Researcher: The target is a cyclophilin TM1367-like domain-containing protein from the TACK group: MPYRVELEFSGGVRAVCVLGDVDELEKLVEKSPFKSEANRWGEEIYFELPVKLGLKGERTLMEVGEVAYWPEGNSLCLFFGPTPMSKGDKPVAYSDVKPLGRVVEGLEKLGKVKDGEEITIRVMKT

The starting design is an 84-residue minibinder: GIKLEMKSDNEAIVQLKSGKTHSFNKDEFEANPKEHMDEFEEKHDDVMEERDDLKKVLSEDNFARLMVLLPKMHKIYDKVKAEQ

Predicted complex (target, then binder):
Amino acid sequence: MPYRVELEFSGGVRAVCVLGDVDELEKLVEKSPFKSEANRWGEEIYFELPVKLGLKGERTLMEVGEVAYWPEGNSLCLFFGPTPMSKGDKPVAYSDVKPLGRVVEGLEKLGKVKDGEEITIRVMKT
Amino acid sequence: GIKLEMKSDNEAIVQLKSGKTHSFNKDEFEANPKEHMDEFEEKHDDVMEERDDLKKVLSEDNFARLMVLLPKMHKIYDKVKAEQ
Repeated sequence: MPYRVELEFSGGVRAVCVLGDVDELEKLVEKSPFKSEANRWGEEIYFELPVKLGLKGERTLMEVGEVAYWPEGNSLCLFFGPTPMSKGDKPVAYSDVKPLGRVVEGLEKLGKVKDGEEITIRVMKT
Repeated sequence: GIKLEMKSDNEAIVQLKSGKTHSFNKDEFEANPKEHMDEFEEKHDDVMEERDDLKKVLSEDNFARLMVLLPKMHKIYDKVKAEQ
């Protein structure tokens, strides 16, 4: 039922996310593997998806390690610390995002990812 | 009232609920950011203070185009600020 997302960044970082049972995520499995470009925004990385998921944003306040969908940018977001919108130690998204799951591997290494790195993304249903 | 003109993916003119009108041009800002840091910060803060109002009034597409443009410009602002 849950989904697994494997990320390989061109600078050598690898991360793995586990996402909840959200039917729209099957669209990403169908496009897997795909490539995208990392956008670094404070202690957040986001990248555009090859297909719109049609999910609505819910909140901007996040926890370290959360993964969310950003409808306005059609992006998957990995939050690993404060963003430029943060007023404290918790991540704050630029606009409402839909929480989907968590980073389960590589969280501590995401800070090494540079803006503009190529990402290879693999999505599978587990 | 609230109005938005997206002249391109990199250029917007936004009229806020407050009555203020702000122009954003990523290419112009990127070419000469140091002279415009305070102006950008003020304009950005004004827009983000009214973000929820803008979301309610603007079309979904226009709101999305604005929300994509502004963090791209803010990345430029952050890089310059870190160098100072």

How does it sit?

Modeller: All structures and binding changes here are computed predictions, not observations. The binder's helices 2 and 3 meet the target, with H44, M48, R51, M67, L70 and P71 gathered around the target's Y94. Binder F63 and A64 rest against target E72. Salt bridges join binder K55, E60 and K75 to target D96, K56 and D115, respectively.

Researcher: Should M67F be avoided?

Modeller: Yes, predicted binding drops. On helix 3, methionine touches the target's E72, Y94 and S95, while phenylalanine keeps only Y94. A flexible chain probably follows this surface better than a rigid ring.

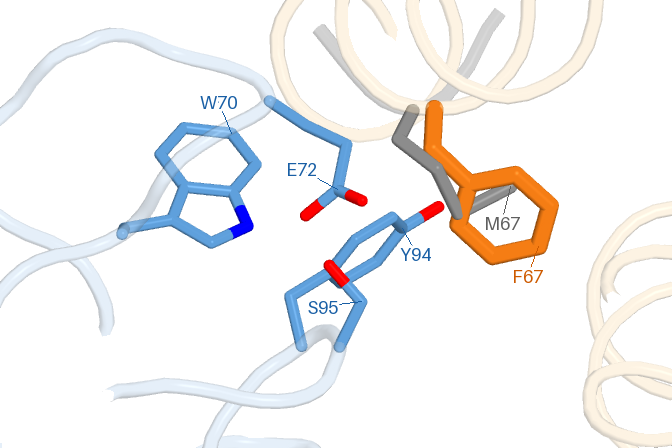
M67F near target W70, E72, Y94 and S95, with the old side chain gray, the new one orange and target residues blue. Throughout, dashed lines are the polar contacts of just the one model drawn; the text goes by what most predictions agree on, which may be fewer bonds.

Researcher: Which way does E60L shift affinity?

Modeller: Sharply downward in the prediction, and the mutant has no reliable pose. Leucine cannot replace this helix 3 glutamate's salt bridge to target K56, which may explain the loss.

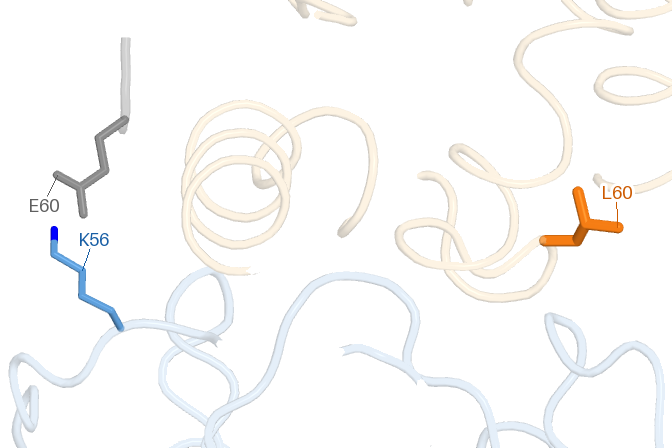
E60L laid onto the earlier pose, beside target K56.

Researcher: Is the V68A mutant a better binder than the baseline?

Modeller: No, it is predicted to be far poorer, with no convincing placement. The valine, on helix 3, only grazes target W70, E72 and G73, so its contacts hardly explain a loss this large.

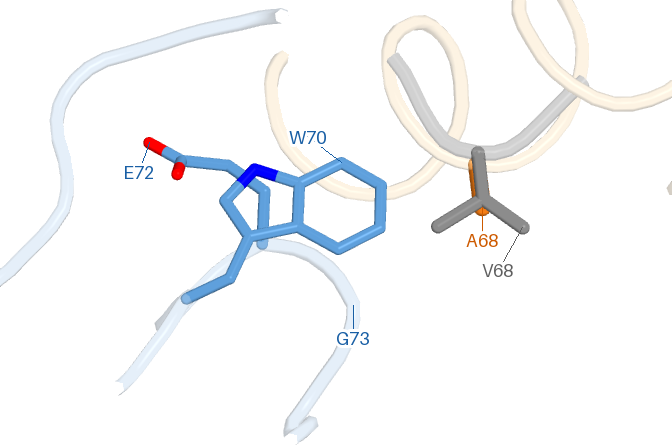
V68A with target W70, E72 and G73.

Researcher: Would A64T disrupt binding?

Modeller: Yes, severely, according to the model, which cannot settle on a pose. This helix 3 alanine lies against target E72, perhaps leaving no room for a branched threonine.

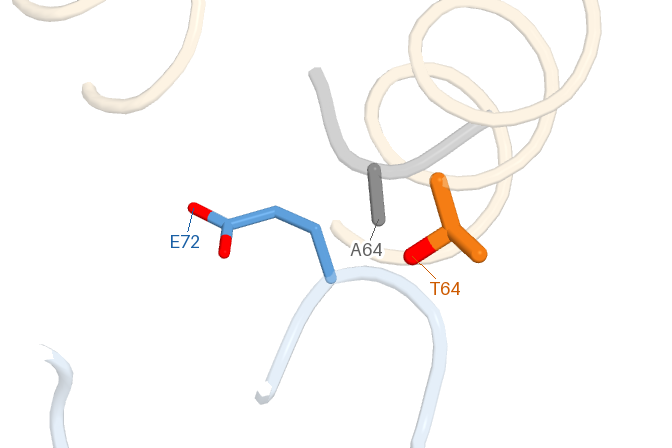
A64T beside target E72.

Researcher: Does M48K tighten or loosen the modelled complex?

Modeller: It loosens it greatly, leaving the docking uncertain. From helix 2, methionine nestles against target M85 and Y94. Putting a charge against those largely nonpolar side chains is probably costly.

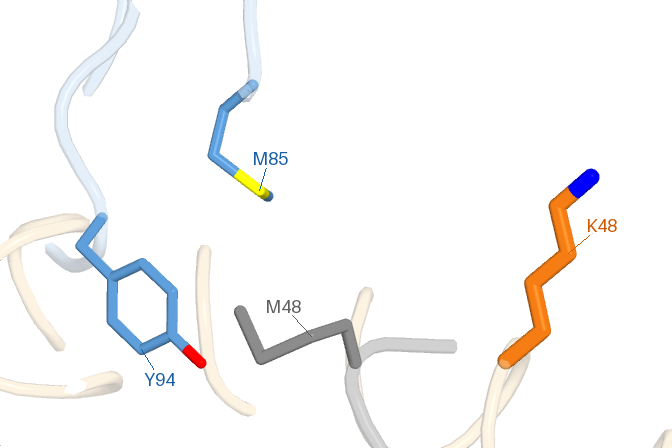
M48K laid onto the earlier pose, with target M85 and Y94.

Researcher: True or false: V68R boosts affinity.

Modeller: False; predicted affinity goes down. Arginine makes firmer contacts than valine, hydrogen-bonding to the backbone of target E72 and leaning on G73. Since alanine also loses, the site may prefer a medium-sized nonpolar group.

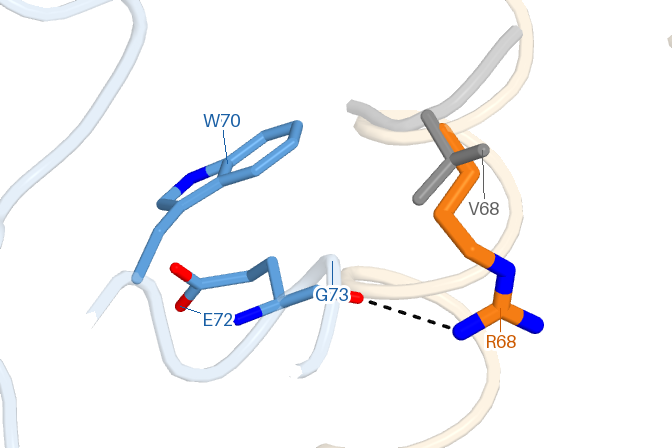
V68R with target W70, E72 and G73.

Researcher: Should F63V be avoided?

Modeller: Yes, computed binding falls steeply, and no dependable pose emerges. The helix 3 phenylalanine covers target E72, and valine is likely too short to do the same.

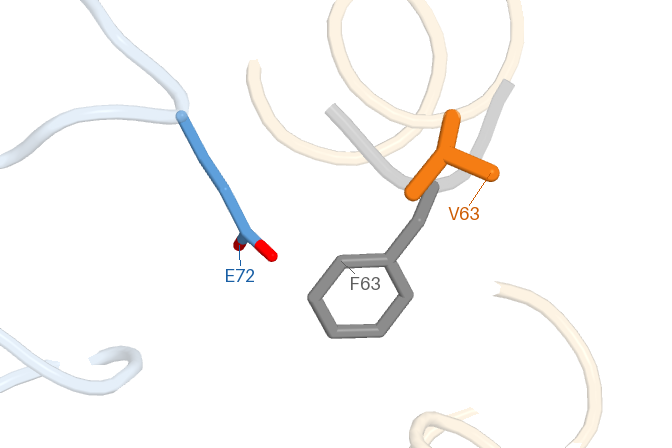
F63V beside target E72.

Researcher: Predict how K79I shifts affinity.

Modeller: Upward; affinity likely rises, and this mutant becomes the baseline. Neither residue holds a lasting target contact from this spot on helix 3. Binder P71 gains contact with target W41, so the benefit may be indirect.

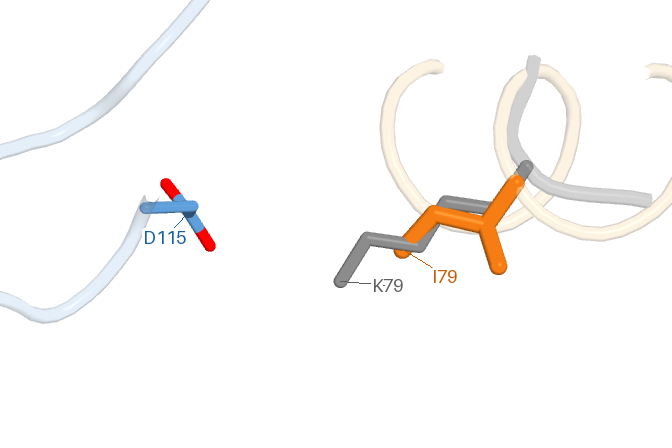
K79I with target D115.

Researcher: Does adding P71H make a better binder than that baseline?

Modeller: Yes, the prediction is better, and the edit is kept. Proline touches target W41 and Y94, while histidine also reaches Y46 and W70. Further along helix 3, binder H74 gains a hydrogen bond to W41, and D78 meets target P84. The ring plausibly fills this aromatic pocket, and removing proline may also relax the helix.

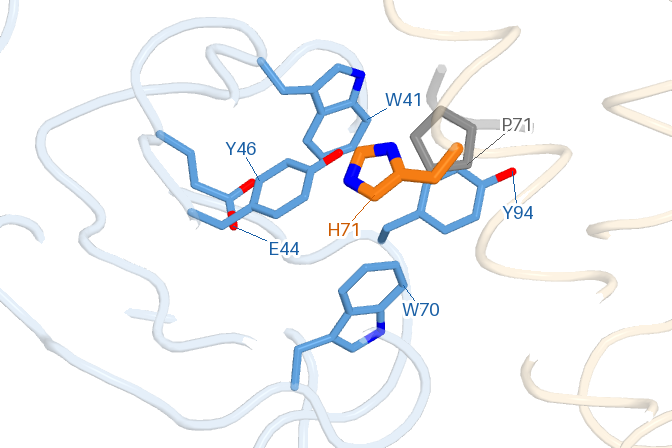
P71H among target W41, E44, Y46, W70 and Y94.

Researcher: Would L70K disrupt binding?

Modeller: Yes, predicted binding is badly disrupted, with no trustworthy pose. This helix 3 leucine lies against target Y94. As at binder position 48, a charge seems a poor substitute for nonpolar contact with that ring.

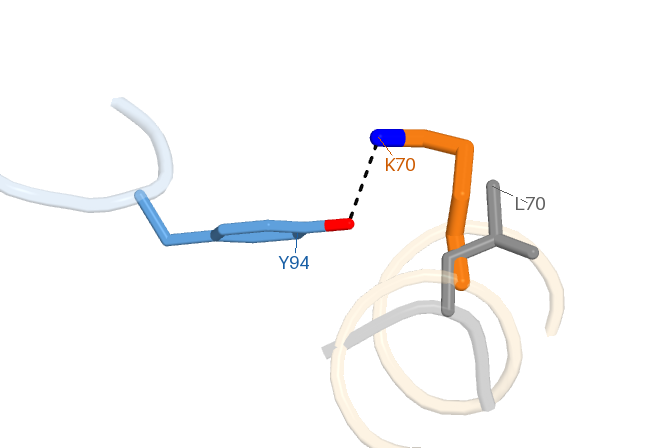
L70K beside target Y94.

Researcher: In the model, does K75Q tighten or loosen the complex?

Modeller: It loosens it. The helix 3 lysine hydrogen-bonds to target N39 and pairs with D115. Glutamine stays against target W41 and instead hydrogen-bonds to Y46 and the R40 backbone. Those bonds apparently cannot make up for the lost salt bridge.

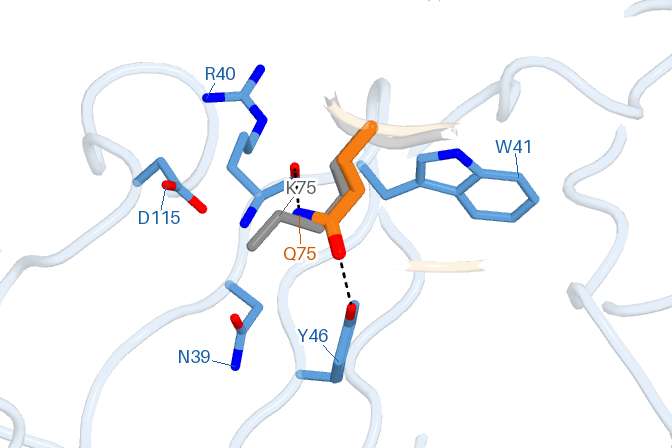
K75Q with target N39, R40, W41, Y46 and D115.

Researcher: True or false: V68A boosts affinity now that the baseline carries K79I+P71H.

Modeller: False; expected affinity again falls sharply. Alanine still brushes target W70 and E72 but no longer G73, and binder H74 loses its hydrogen bond to target W41. Valine may help seat the helix, though that is an inference.

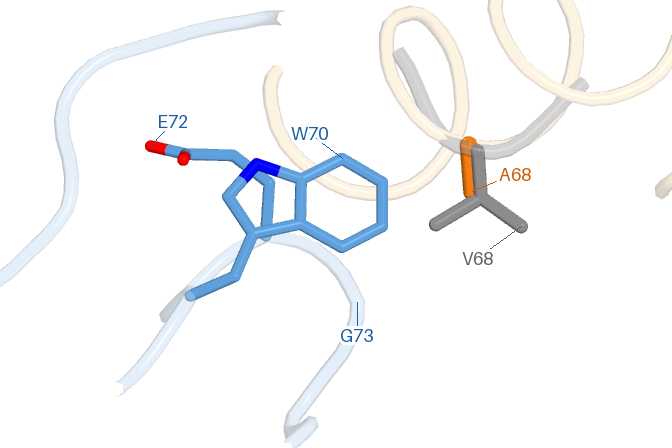
V68A in the updated baseline, with target W70, E72 and G73.

Researcher: Should D78K be avoided?

Modeller: Not necessarily; it is predicted to be about neutral, so the baseline stays. Both side chains reach from helix 3 to target P84, a nonpolar ring with no charge to favor either one.

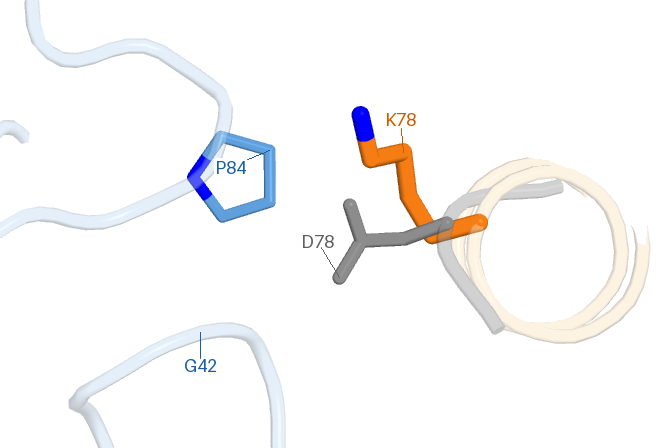
D78K with target G42 and P84.

Researcher: Which way does D78V move affinity?

Modeller: Upward, the model predicts, and the edit joins the baseline. The contact is still with target P84, but a hydrophobic valine probably suits proline better than either charged residue.

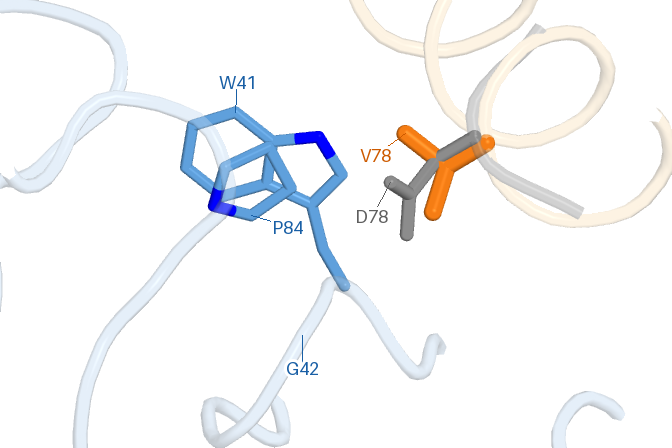
D78V with target W41, G42 and P84.

Researcher: Is the H71K mutant better than this baseline?

Modeller: No, they are predicted to be on par, and histidine stays. Lysine touches the same target aromatics, W41, Y46, W70 and Y94, and adds a salt bridge to target E44, but the backbone hydrogen bond to Y94 disappears. Filling the pocket may matter more than having a ring.

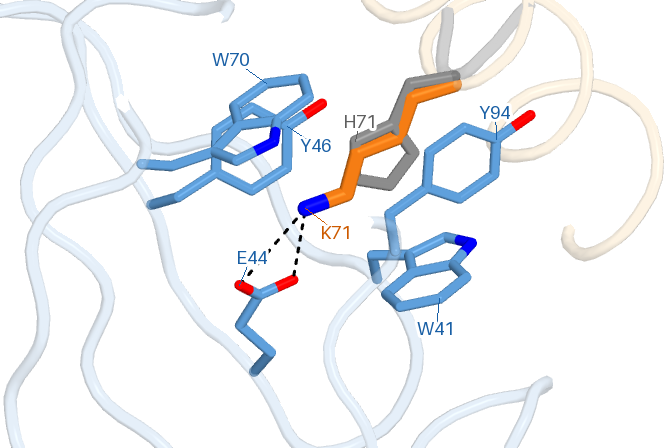
H71K among target W41, E44, Y46, W70 and Y94.

Researcher: Would H74L disrupt binding?

Modeller: Yes, modelled binding weakens. The helix 3 histidine hydrogen-bonds to target W41 and touches P84, whereas leucine gives up both for Y94. Binder H71 gains a hydrogen bond to target Y46, but binder M48 loses target M85. Leucine's inability to bond with W41 is a likely cause.

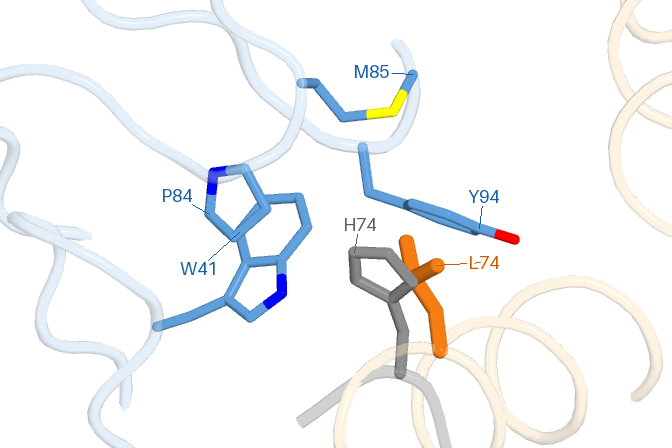
H74L with target W41, P84, M85 and Y94.

Researcher: Does D46I tighten or loosen the computed complex?

Modeller: It loosens it greatly. Neither residue at this helix 2 position has a stable target contact, yet the binder shifts. Its M48 leaves target M85, and its R51 loses both S95 and the hydrogen bond to the Y94 backbone. The contacts do not reveal what causes the movement.

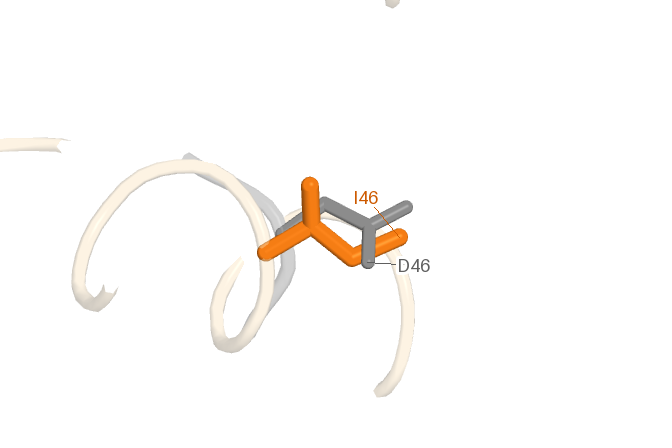
D46I with the old binder laid onto the new pose and no target residue close enough to draw.

Researcher: Which design is best overall?

Modeller: The one carrying P71H+D78V+K79I, which has a confidently modelled interface and is predicted to bind far better than the start: GIKLEMKSDNEAIVQLKSGKTHSFNKDEFEANPKEHMDEFEEKHDDVMEERDDLKKVLSEDNFARLMVLLHKMHKIYVIVKAEQ

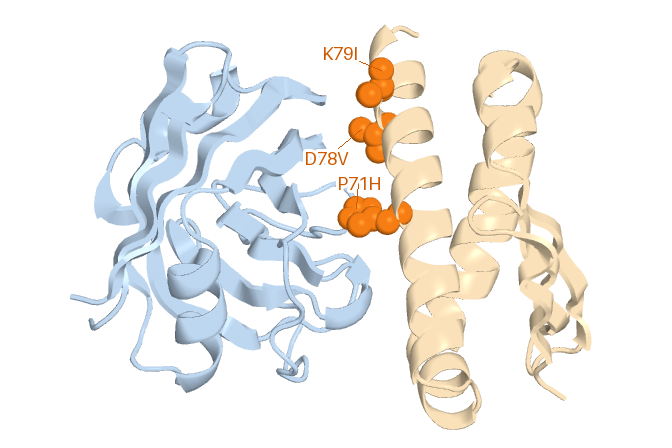
The final complex, with the target pale blue, the binder pale orange and side chains that differ from the start as orange spheres.

Researcher: So what does this target want from a binder?

Modeller: The predictions favor filling its aromatic pocket of W41, Y46, W70 and Y94 from binder position 71, with histidine or lysine. Nearby, they favor histidine at 74 to hydrogen-bond with target W41, a positive charge at 75 for D115, and a nonpolar valine at 78 against P84.

Around target Y94, they favor methionines at binder positions 48 and 67 and leucine at 70. Binder H44, R51 and K55 supply polar contacts there and at D96, though their importance is untested. Target E72 appears to suit a large ring at binder position 63 and a small alanine at 64.

The predictions argue against lysine at 48 or 70, a rigid ring at 67, and replacing E60 with leucine, even though its salt bridge is not evident in the final model. They also favor keeping binder V68, D46 and the new I79, which seem to matter despite little or no direct contact.